Redesigning a nanobody against a family 2 glycosyltransferase

The target was a glycosyltransferase family 2 protein from Enterobacteriaceae.

Target sequence: MNCKSLFITVSYNNIKATICYIHSWLELNDSETNILIVVDNSTEEDSLLKSMLEKYNHIHYVRQRSNKGYMSGCNFGLVYAKNILNVKPETIIYTNNDITFETSDLISQVVNIFKNDPEIAVVAPAVWDVNEKKELNPFMLNRPALKHFIIMKAIYSNFITAKIVDWISKHRPRKKKIIPVKGCELYAPHGSIFMLKGDWFYDDLPDDAYFLYGEEISIAERCLKMGKKVKMFPNIIIHHHSHSTTGASLSYFTYKAKKKAISYLLKQYEWK

Starting nanobody, numbered sequentially like the target: EVQLVESGGGLVQAGGSLRLSCVASGITVETSVMAWYRQPPGNERDWVATIYEEYIFYADSVKGRFTVSRDNAKNTLYLQMNSLEPEDTATYYCWDVDHDIWGQGTLVTVSS

Here is the predicted structure of the unmutated complex.
């Protein structure tokens, strides 16, 4: 079955965000001829999502029995689309469930971008965080140097040190990003939404070894290895509605997840 | 304590209308995810509609005929059912999804 886009989102114990997401997705132009997969990796099966979504022909509820992270959930949905639905989309769009779509013709724009420039493997939209009042893209303009990871590893060698640095980082005024009107190339897109060229990712799934962190860098490194671009188009607009996971201080769980991700990234890639 | 009480069911001819009410206590319907389900005789319960804030979803089988609304001052959820068909015959339940609390149900019978 051919469709222009396949959207995959992950719902973890947060039906309210998922309801808002689905409503926003249904308002996209051409949504009825495209596919959304909602992967439920909540602690217990979300019976409302299951009941509600089973009534749609183009929205599919899929149960992943445990939370193995965002990329694992999205990959689970992509495998379902390949093997059960026999779908081969022109673009694969991984999303958090706490975003809304502000550009109604997003699907056609992304498909046309990939059609017109075969060197682009990932499209990054403008992602405005409503709660923090900041633009999240470009997430990373440039490939980080080895010393960045060494410093991060040192900081994350100790929970108290990581907690202090995290607190300082969250309470510093951030520099405003200057984004060209026509967009720009970047190293890594923000992970709230990955808009992927279908034929580059369909048969070779994104790396899902990360529980919480590192997925943006993983996508970026894959594009670099393929000699393909990540490009931002600020006329495509997404709103991000999540507050930081804690809003206060770094949890021990998040610390451990990020510590593991830093170590994994150092092993997986060569940094200079 | 959370409690949901449905009312407004009854016998109606095909093409007729009914309005169901779900009066809530112990929760605030304005801020909860609320749903209507129905259970036809001899079948499993079936999703009808969901409301959360301004977001409202309907099953295709009722879209255009049924309308969900709420009265926040009365803490009451409504289901307005128009152009009723015999296939709409069921016990109708409201559900507070946040607290996992169901009402007792109200029977709607649609005769041809």
């Amino acid at each position: 079955m051919n469709c222009k886009s396949l959207f995959i989102t992950v719902s973890y114990n947060n039906i309210k965000a998922t309801i808002c997401y689905i409503h926003s997705w249904l308002e996209l132009n051409d949504s009825e001829t495209n596919i959304l997969i909602v992967v439920d990796n909540s602690t217990e099966e979300d019976s409302l999502l299951k009941s509600m979504l089973e009534k749609y022909n183009h929205i599919h509820y899929v149960r992943q029995r445990s939370n193995k992270g965002y990329m694992s959930g999205c990959n689970f949905g992509l495998v379902y689309a390949k093997n059960i639905l026999n779908v081969k989309p022109e673009t694969i769009i991984y999303t958090n469930n706490d975003i809304t779509f502000e550009t109604s013709d997003l699907i056609s724009q992304v498909v046309n971008i990939f059609k017109n420039d075969p060197e682009i493997a990932v499209v990054a939209p403008a992602v405005w965080d409503v709660n923090e009042k900041k633009e999240l893209n470009p997430f990373m303009l440039n490939r980080p140097a080895l010393k960045h990871f060494i410093i991060m590893k040192a900081i994350y060698s100790n929970f108290i040190t990581a907690k202090i640095v995290d607190w300082i980082s969250k309470h510093r005024p951030r520099k405003k990003k200057i984004i060209p009107v026509k967009g720009c190339e970047l190293y890594a897109p923000h992970g709230s939404i990955f808009m992927l060229k279908g034929d580059w990712f369909y048969d070779d799934l994104p790396d899902d070894a990360y529980f919480l962190y590192g997925e943006e860098i993983s996508i970026a490194e894959r594009c670099l290895k393929m000699g393909k671009k990540v490009k931002m188009f600020p006329n495509i607009i997404i709103h991000h509605h999540s507050h930081s996971t804690t809003g206060a201080s770094l949890s021990y769980f998040t610390y451990k997840a990020k510590k593991k991700a830093i170590s994994y990234l150092l092993k997986q890639y060569e940094w200079k | 304590e959370v409690q949901l009480v449905e009312s407004g069911g009854g016998l109606v001819q095909a093409g007729g209308s009914l309005r169901l009410s779900c009066v809530a206590s112990g929760i605030t319907v304005e801020t909860s995810v609320m749903a209507w389900y129905r259970q036809p005789p001899g079948n499993e319960r079936d999703w009808v509609a969901t409301i959360y804030e301004e977001y409202i979803f309907y099953a295709d089988s009722v879209k255009g005929r049924f309308t969900v609304s709420r009265d926040n001052a009365k803490n009451t959820l409504y289901l307005q059912m128009n152009s009723l068909e015999p296939e709409d015959t069921a016990t109708y339940y409201c559900w507070d999804v946040d607290h996992d609390i169901w009402g007792q149900g109200t029977l709607v019978t649609v005769s041809s």

All structures and binding effects described here were computed, and none was measured.

In the first round, V97I was predicted to be strongly deleterious. The binder's V97, in CDR3, had packed against target L48, and with isoleucine there the complex could no longer be modelled with confidence. The swap adds only one carbon, so the fit here may be tight.

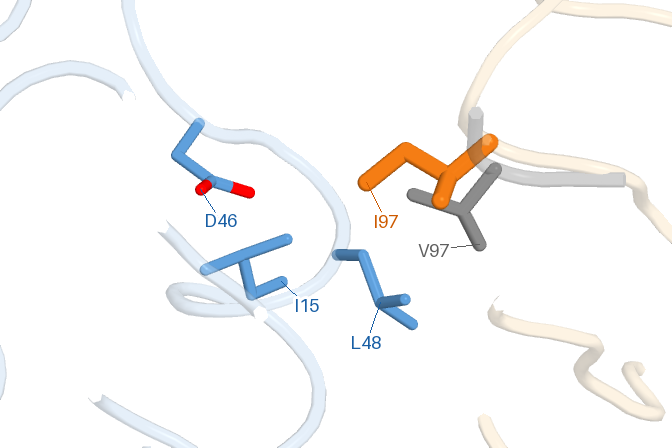
V97I beside target I15, D46 and L48, with the old side chain gray, the new one orange and target residues blue. Dashes in these pictures mark polar contacts in a single prediction; a bond that most other predictions lack is treated as absent in the text.

The second round combined A35Y, Y52R and D98T, also predicted to be highly deleterious. In the starting binder, A35 grazed target L48, Y52 lay against target K16, I19 and C20, and D98 formed a salt bridge with K16. No reliable binding mode emerged. Crowding from the tyrosine, an arginine placed near a lysine and removal of the acid were all plausible causes.

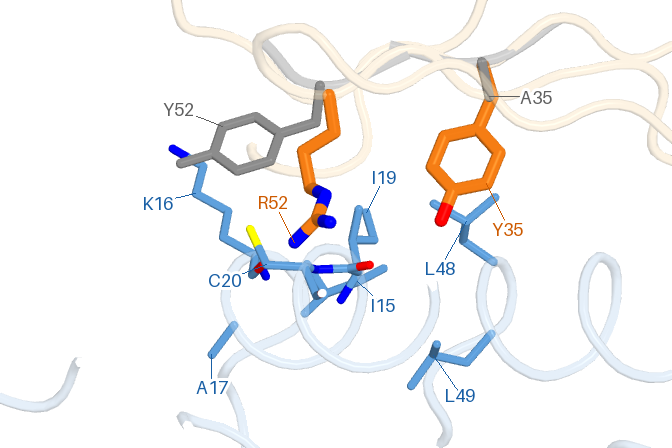
Y52R and A35Y, overlaid on the earlier pose, near target K16, I19, C20 and L48.

Next came H99N, which was predicted to be beneficial. Neither histidine nor asparagine at this CDR3 position made a lasting contact with the target, so the interface offered no explanation. The variant became the best design so far.

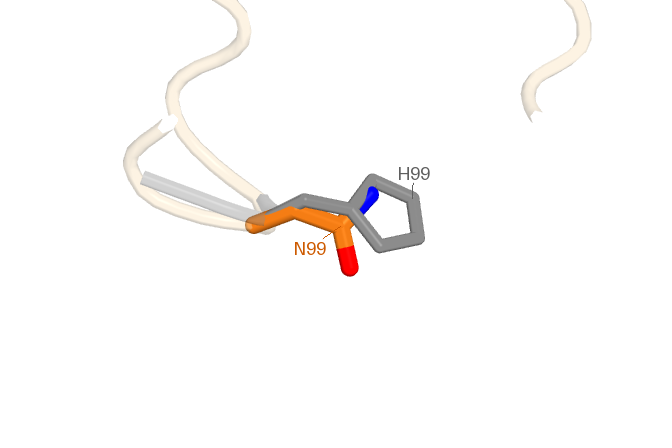
H99N, with no target residue close enough to be drawn.

For F57Y, in round four, the predicted effect was severely deleterious. The binder's F57, in CDR2, had rested on a largely hydrophobic patch of target I19, I22, H23, L26 and M52, and the tyrosine variant found no convincing placement. The added hydroxyl probably lacked room or a polar partner there.

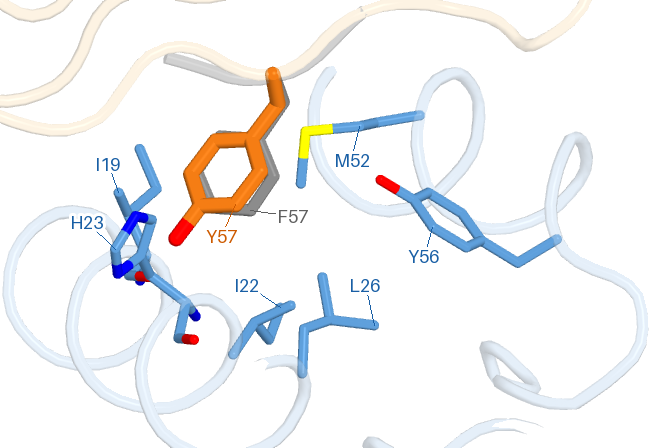
F57Y, overlaid on the earlier pose, among target I19, I22, H23, L26 and M52.

Round five brought S32A, Y52W and F57L, together predicted to be strongly beneficial. Binder position 32 had no steady contact before or after. W52 kept target K16 but gave up I19 and C20, while L57 held the hydrophobic patch apart from L26. Elsewhere, binder T31 lost its backbone hydrogen bond to target K16, and binder V33 lost target I19.

In exchange, binder W47 packed on target Y56, binder Y58 made a backbone hydrogen bond to that same tyrosine, and binder A59 met target K55. The smaller leucine may have let the nanobody settle toward that end of the site, although no swap could be credited individually. All three were carried forward.

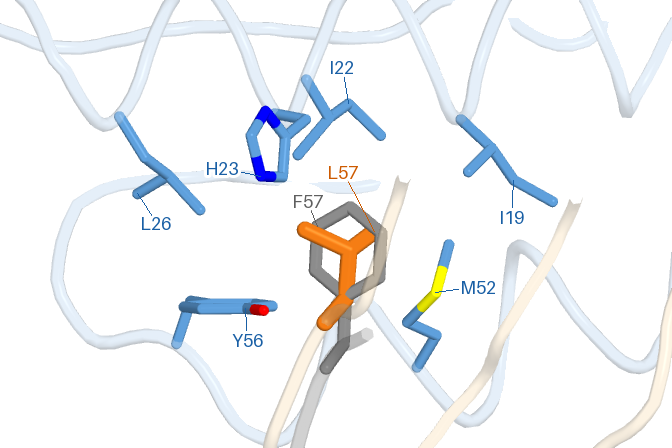
F57L among target I19, I22, H23, L26, M52 and Y56.

T31V, A35S and D98T followed in round six and were predicted to be very deleterious, leaving no trustworthy complex. Binder T31 no longer had a steady contact, and A35 only brushed target L48. Removal of the salt bridge from binder D98 to target K16 was therefore the natural suspect, though it was not tested alone.

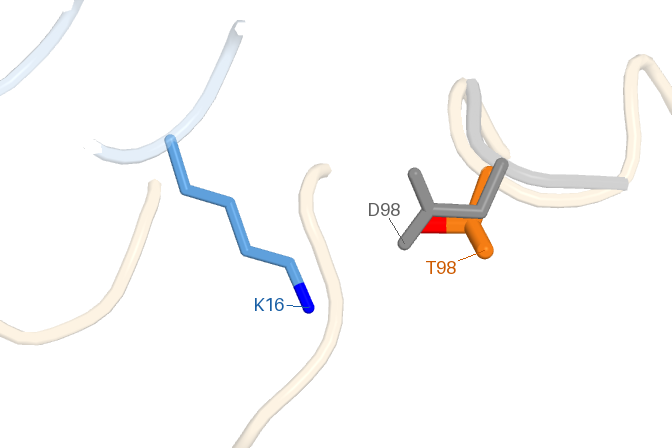
D98T, overlaid on the earlier pose, beside target K16.

In round seven, the CDR2 swaps Y55F, I56N and L57D were likewise predicted to be strongly deleterious. Binder Y55 had packed on target C20 and H23, I56 had skimmed H23, and L57 had covered the hydrophobic patch. The variant could not be placed confidently. Burying an aspartate against target I19, I22 and M52 would be costly, making L57D the likeliest cause.

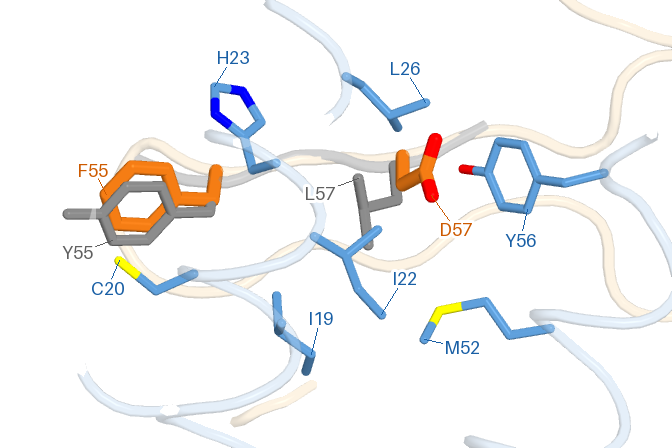
L57D and Y55F, overlaid on the earlier pose, near target I19, C20, I22, H23 and M52.

Round eight paired V33L with E53Q, and the prediction was beneficial. In CDR1, the binder's V33 had packed only on target K16, whereas the longer leucine also reached I19. Binder W52 regained target I19, and binder T50 packed on target M52. Position 53 had no steady contact either way, so fuller packing seemed the better explanation, though the change in charge could have contributed. This became the best design so far.

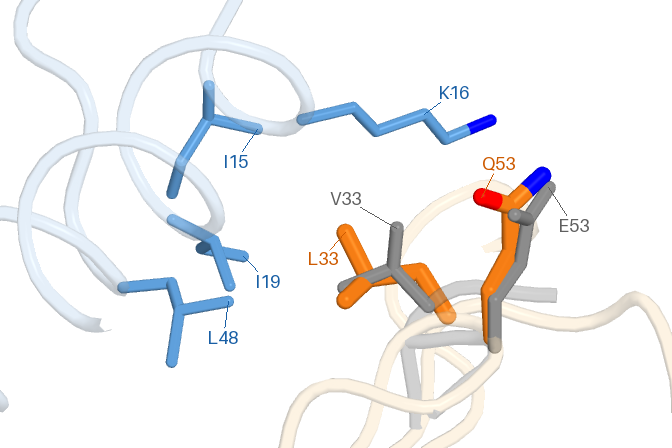
V33L and E53Q, with target I15, K16, I19 and L48.

A strongly deleterious effect was predicted for Y55V, Y58P and D98N in round nine. Binder V55 still touched target C20 and H23, and P58 kept the backbone hydrogen bond to target Y56. However, the uncharged N98 barely reached target K16, where aspartate had made a salt bridge. Binder W52 also lost target I19, and L57 lost target M52, suggesting a wider loosening.

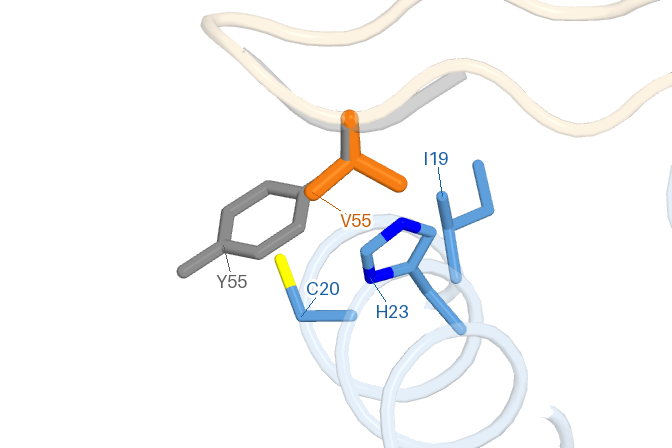
Y55V beside target I19, C20 and H23.

Round ten tried Y55N, Y58N and V97M, a set predicted to be highly deleterious. Binder N55 kept its packing and added a hydrogen bond to target H23, N58 retained the backbone bond, and binder D60 gained a hydrogen bond to the backbone of target N57. Meanwhile, M97 only grazed target I15, K16 and L48, in place of valine's firm contact with L48. The new polar bonds apparently could not offset that loss or the missing aromatic rings.

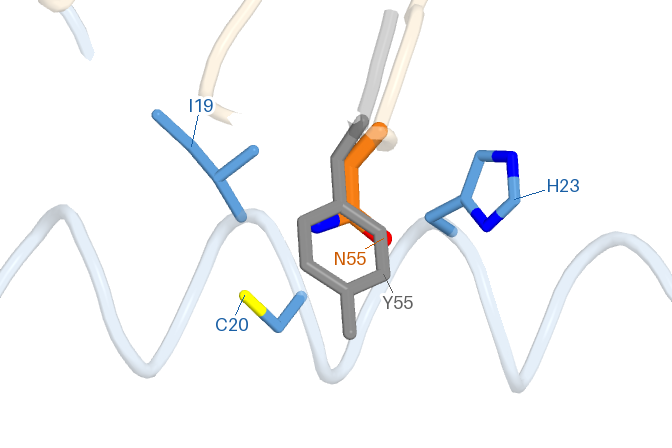
Y55N beside target I19, C20 and H23.

W52L, Y55F and D98Y, in round eleven, were also predicted to be strongly deleterious. Binder L52 and F55 kept their predecessors' partners, but Y98 replaced the salt bridge with packing on target I15 and K16. Binder L33 lost target K16, and L57 lost target I19. The pattern again suggested that the lysine preferred an acidic partner.

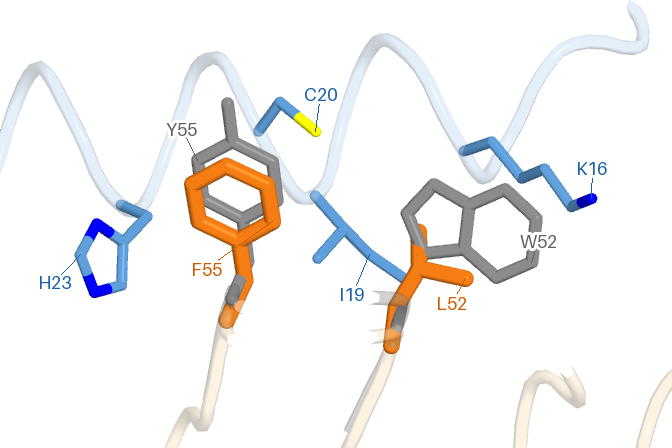
W52L and Y55F near target K16, I19, C20 and H23.

In round twelve, L33I with I56L was predicted to be deleterious. Binder I33 still packed on target K16 and I19, and position 56 remained at the fringe of target H23, but binder T50 lost target M52. Since that contact had also been missing with V33 just before round eight, branching close to the backbone may have seated the binder less well.

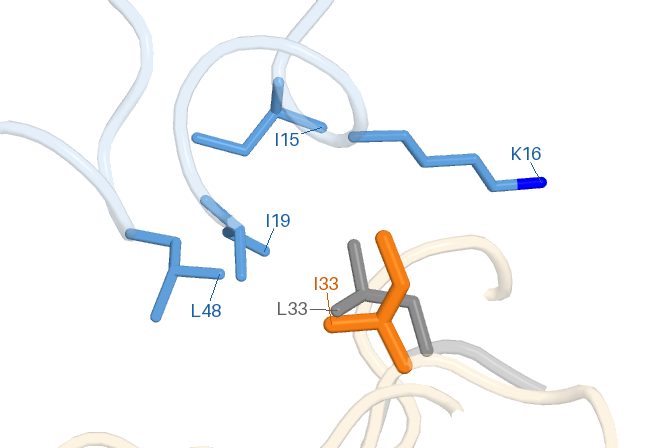
L33I among target I15, K16, I19 and L48.

Y55E, alone in round thirteen, drew a deleterious prediction. The glutamate preserved the contacts with target C20 and H23 and added a hydrogen bond to H23. A broad, uncharged ring presumably covered this helix surface better than a flexible acid that is costly to strip of water.

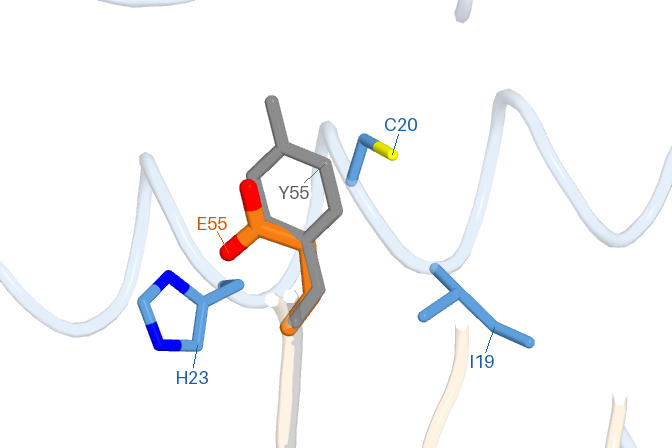
Y55E beside target I19, C20 and H23.

Round fourteen's L33F was predicted to be deleterious too. The ring reached target I15 and L48 in addition to K16 and I19, but binder T50 lost target M52 and binder W52 lost target I19. The extra bulk seemed to gain its contacts by prying its neighbours away.

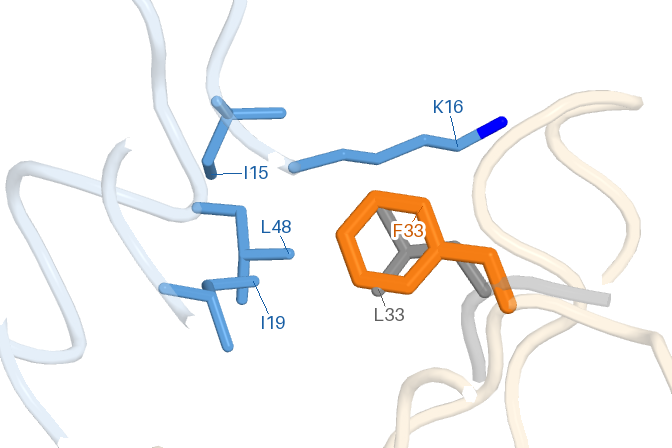
L33F among target I15, K16, I19 and L48.

In round fifteen, Y58G was predicted to be neutral. Glycine kept the hydrogen bond to target Y56, which used the binder's backbone and so needed no side chain. The swap was not carried forward.

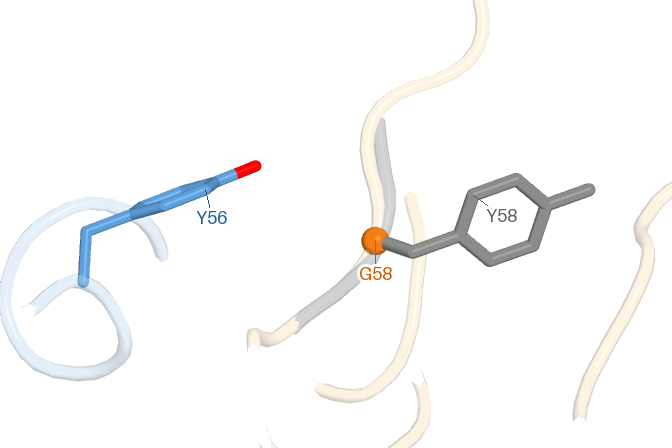
Y58G beside target Y56.

The best design overall came from round eight. It carried S32A, V33L, Y52W, E53Q, F57L and H99N, had a confidently modelled interface, and was predicted to bind far better than the start.

Final sequence: EVQLVESGGGLVQAGGSLRLSCVASGITVETALMAWYRQPPGNERDWVATIWQEYILYADSVKGRFTVSRDNAKNTLYLQMNSLEPEDTATYYCWDVDNDIWGQGTLVTVSS

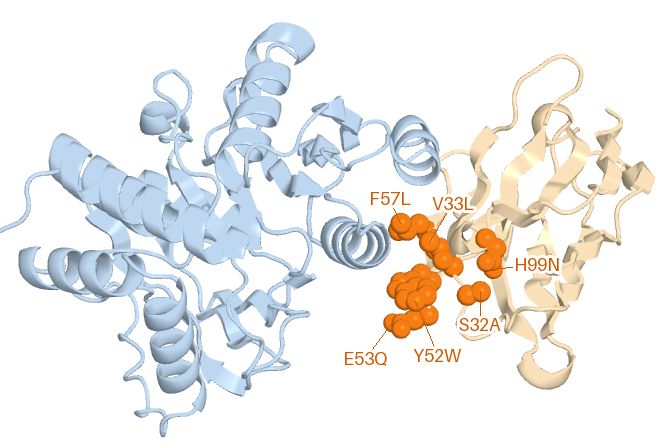
The final complex, with the target pale blue, the binder pale orange and side chains that differ from the start as orange spheres.

For this mostly helical site, the predictions favored well-fitted hydrophobic side chains with acids facing the lysines. Binder L57 covered target I19, I22, H23 and M52, while L33 and W52 packed on target K16 and I19. The ring of binder Y55 suited target C20 and H23, and binder V97 joined W95 on target L48. Binder D98 paired with target K16, and every variant lacking it fared poorly, though always with other swaps present.

The framework contributed too, although these residues were never varied. Binder Y37 hydrogen-bonded to target S51, D46 paired with target K55, and W47 lay across target S51, M52, K55 and Y56. Binder positions 58 and 60 added backbone hydrogen bonds, and the side chain at 58 appeared dispensable.

The predictions argued against a hydroxyl or charge at binder position 57, anything larger than valine at 97, an aromatic ring at 33, and trading the ring at 55 for a hydrogen bond.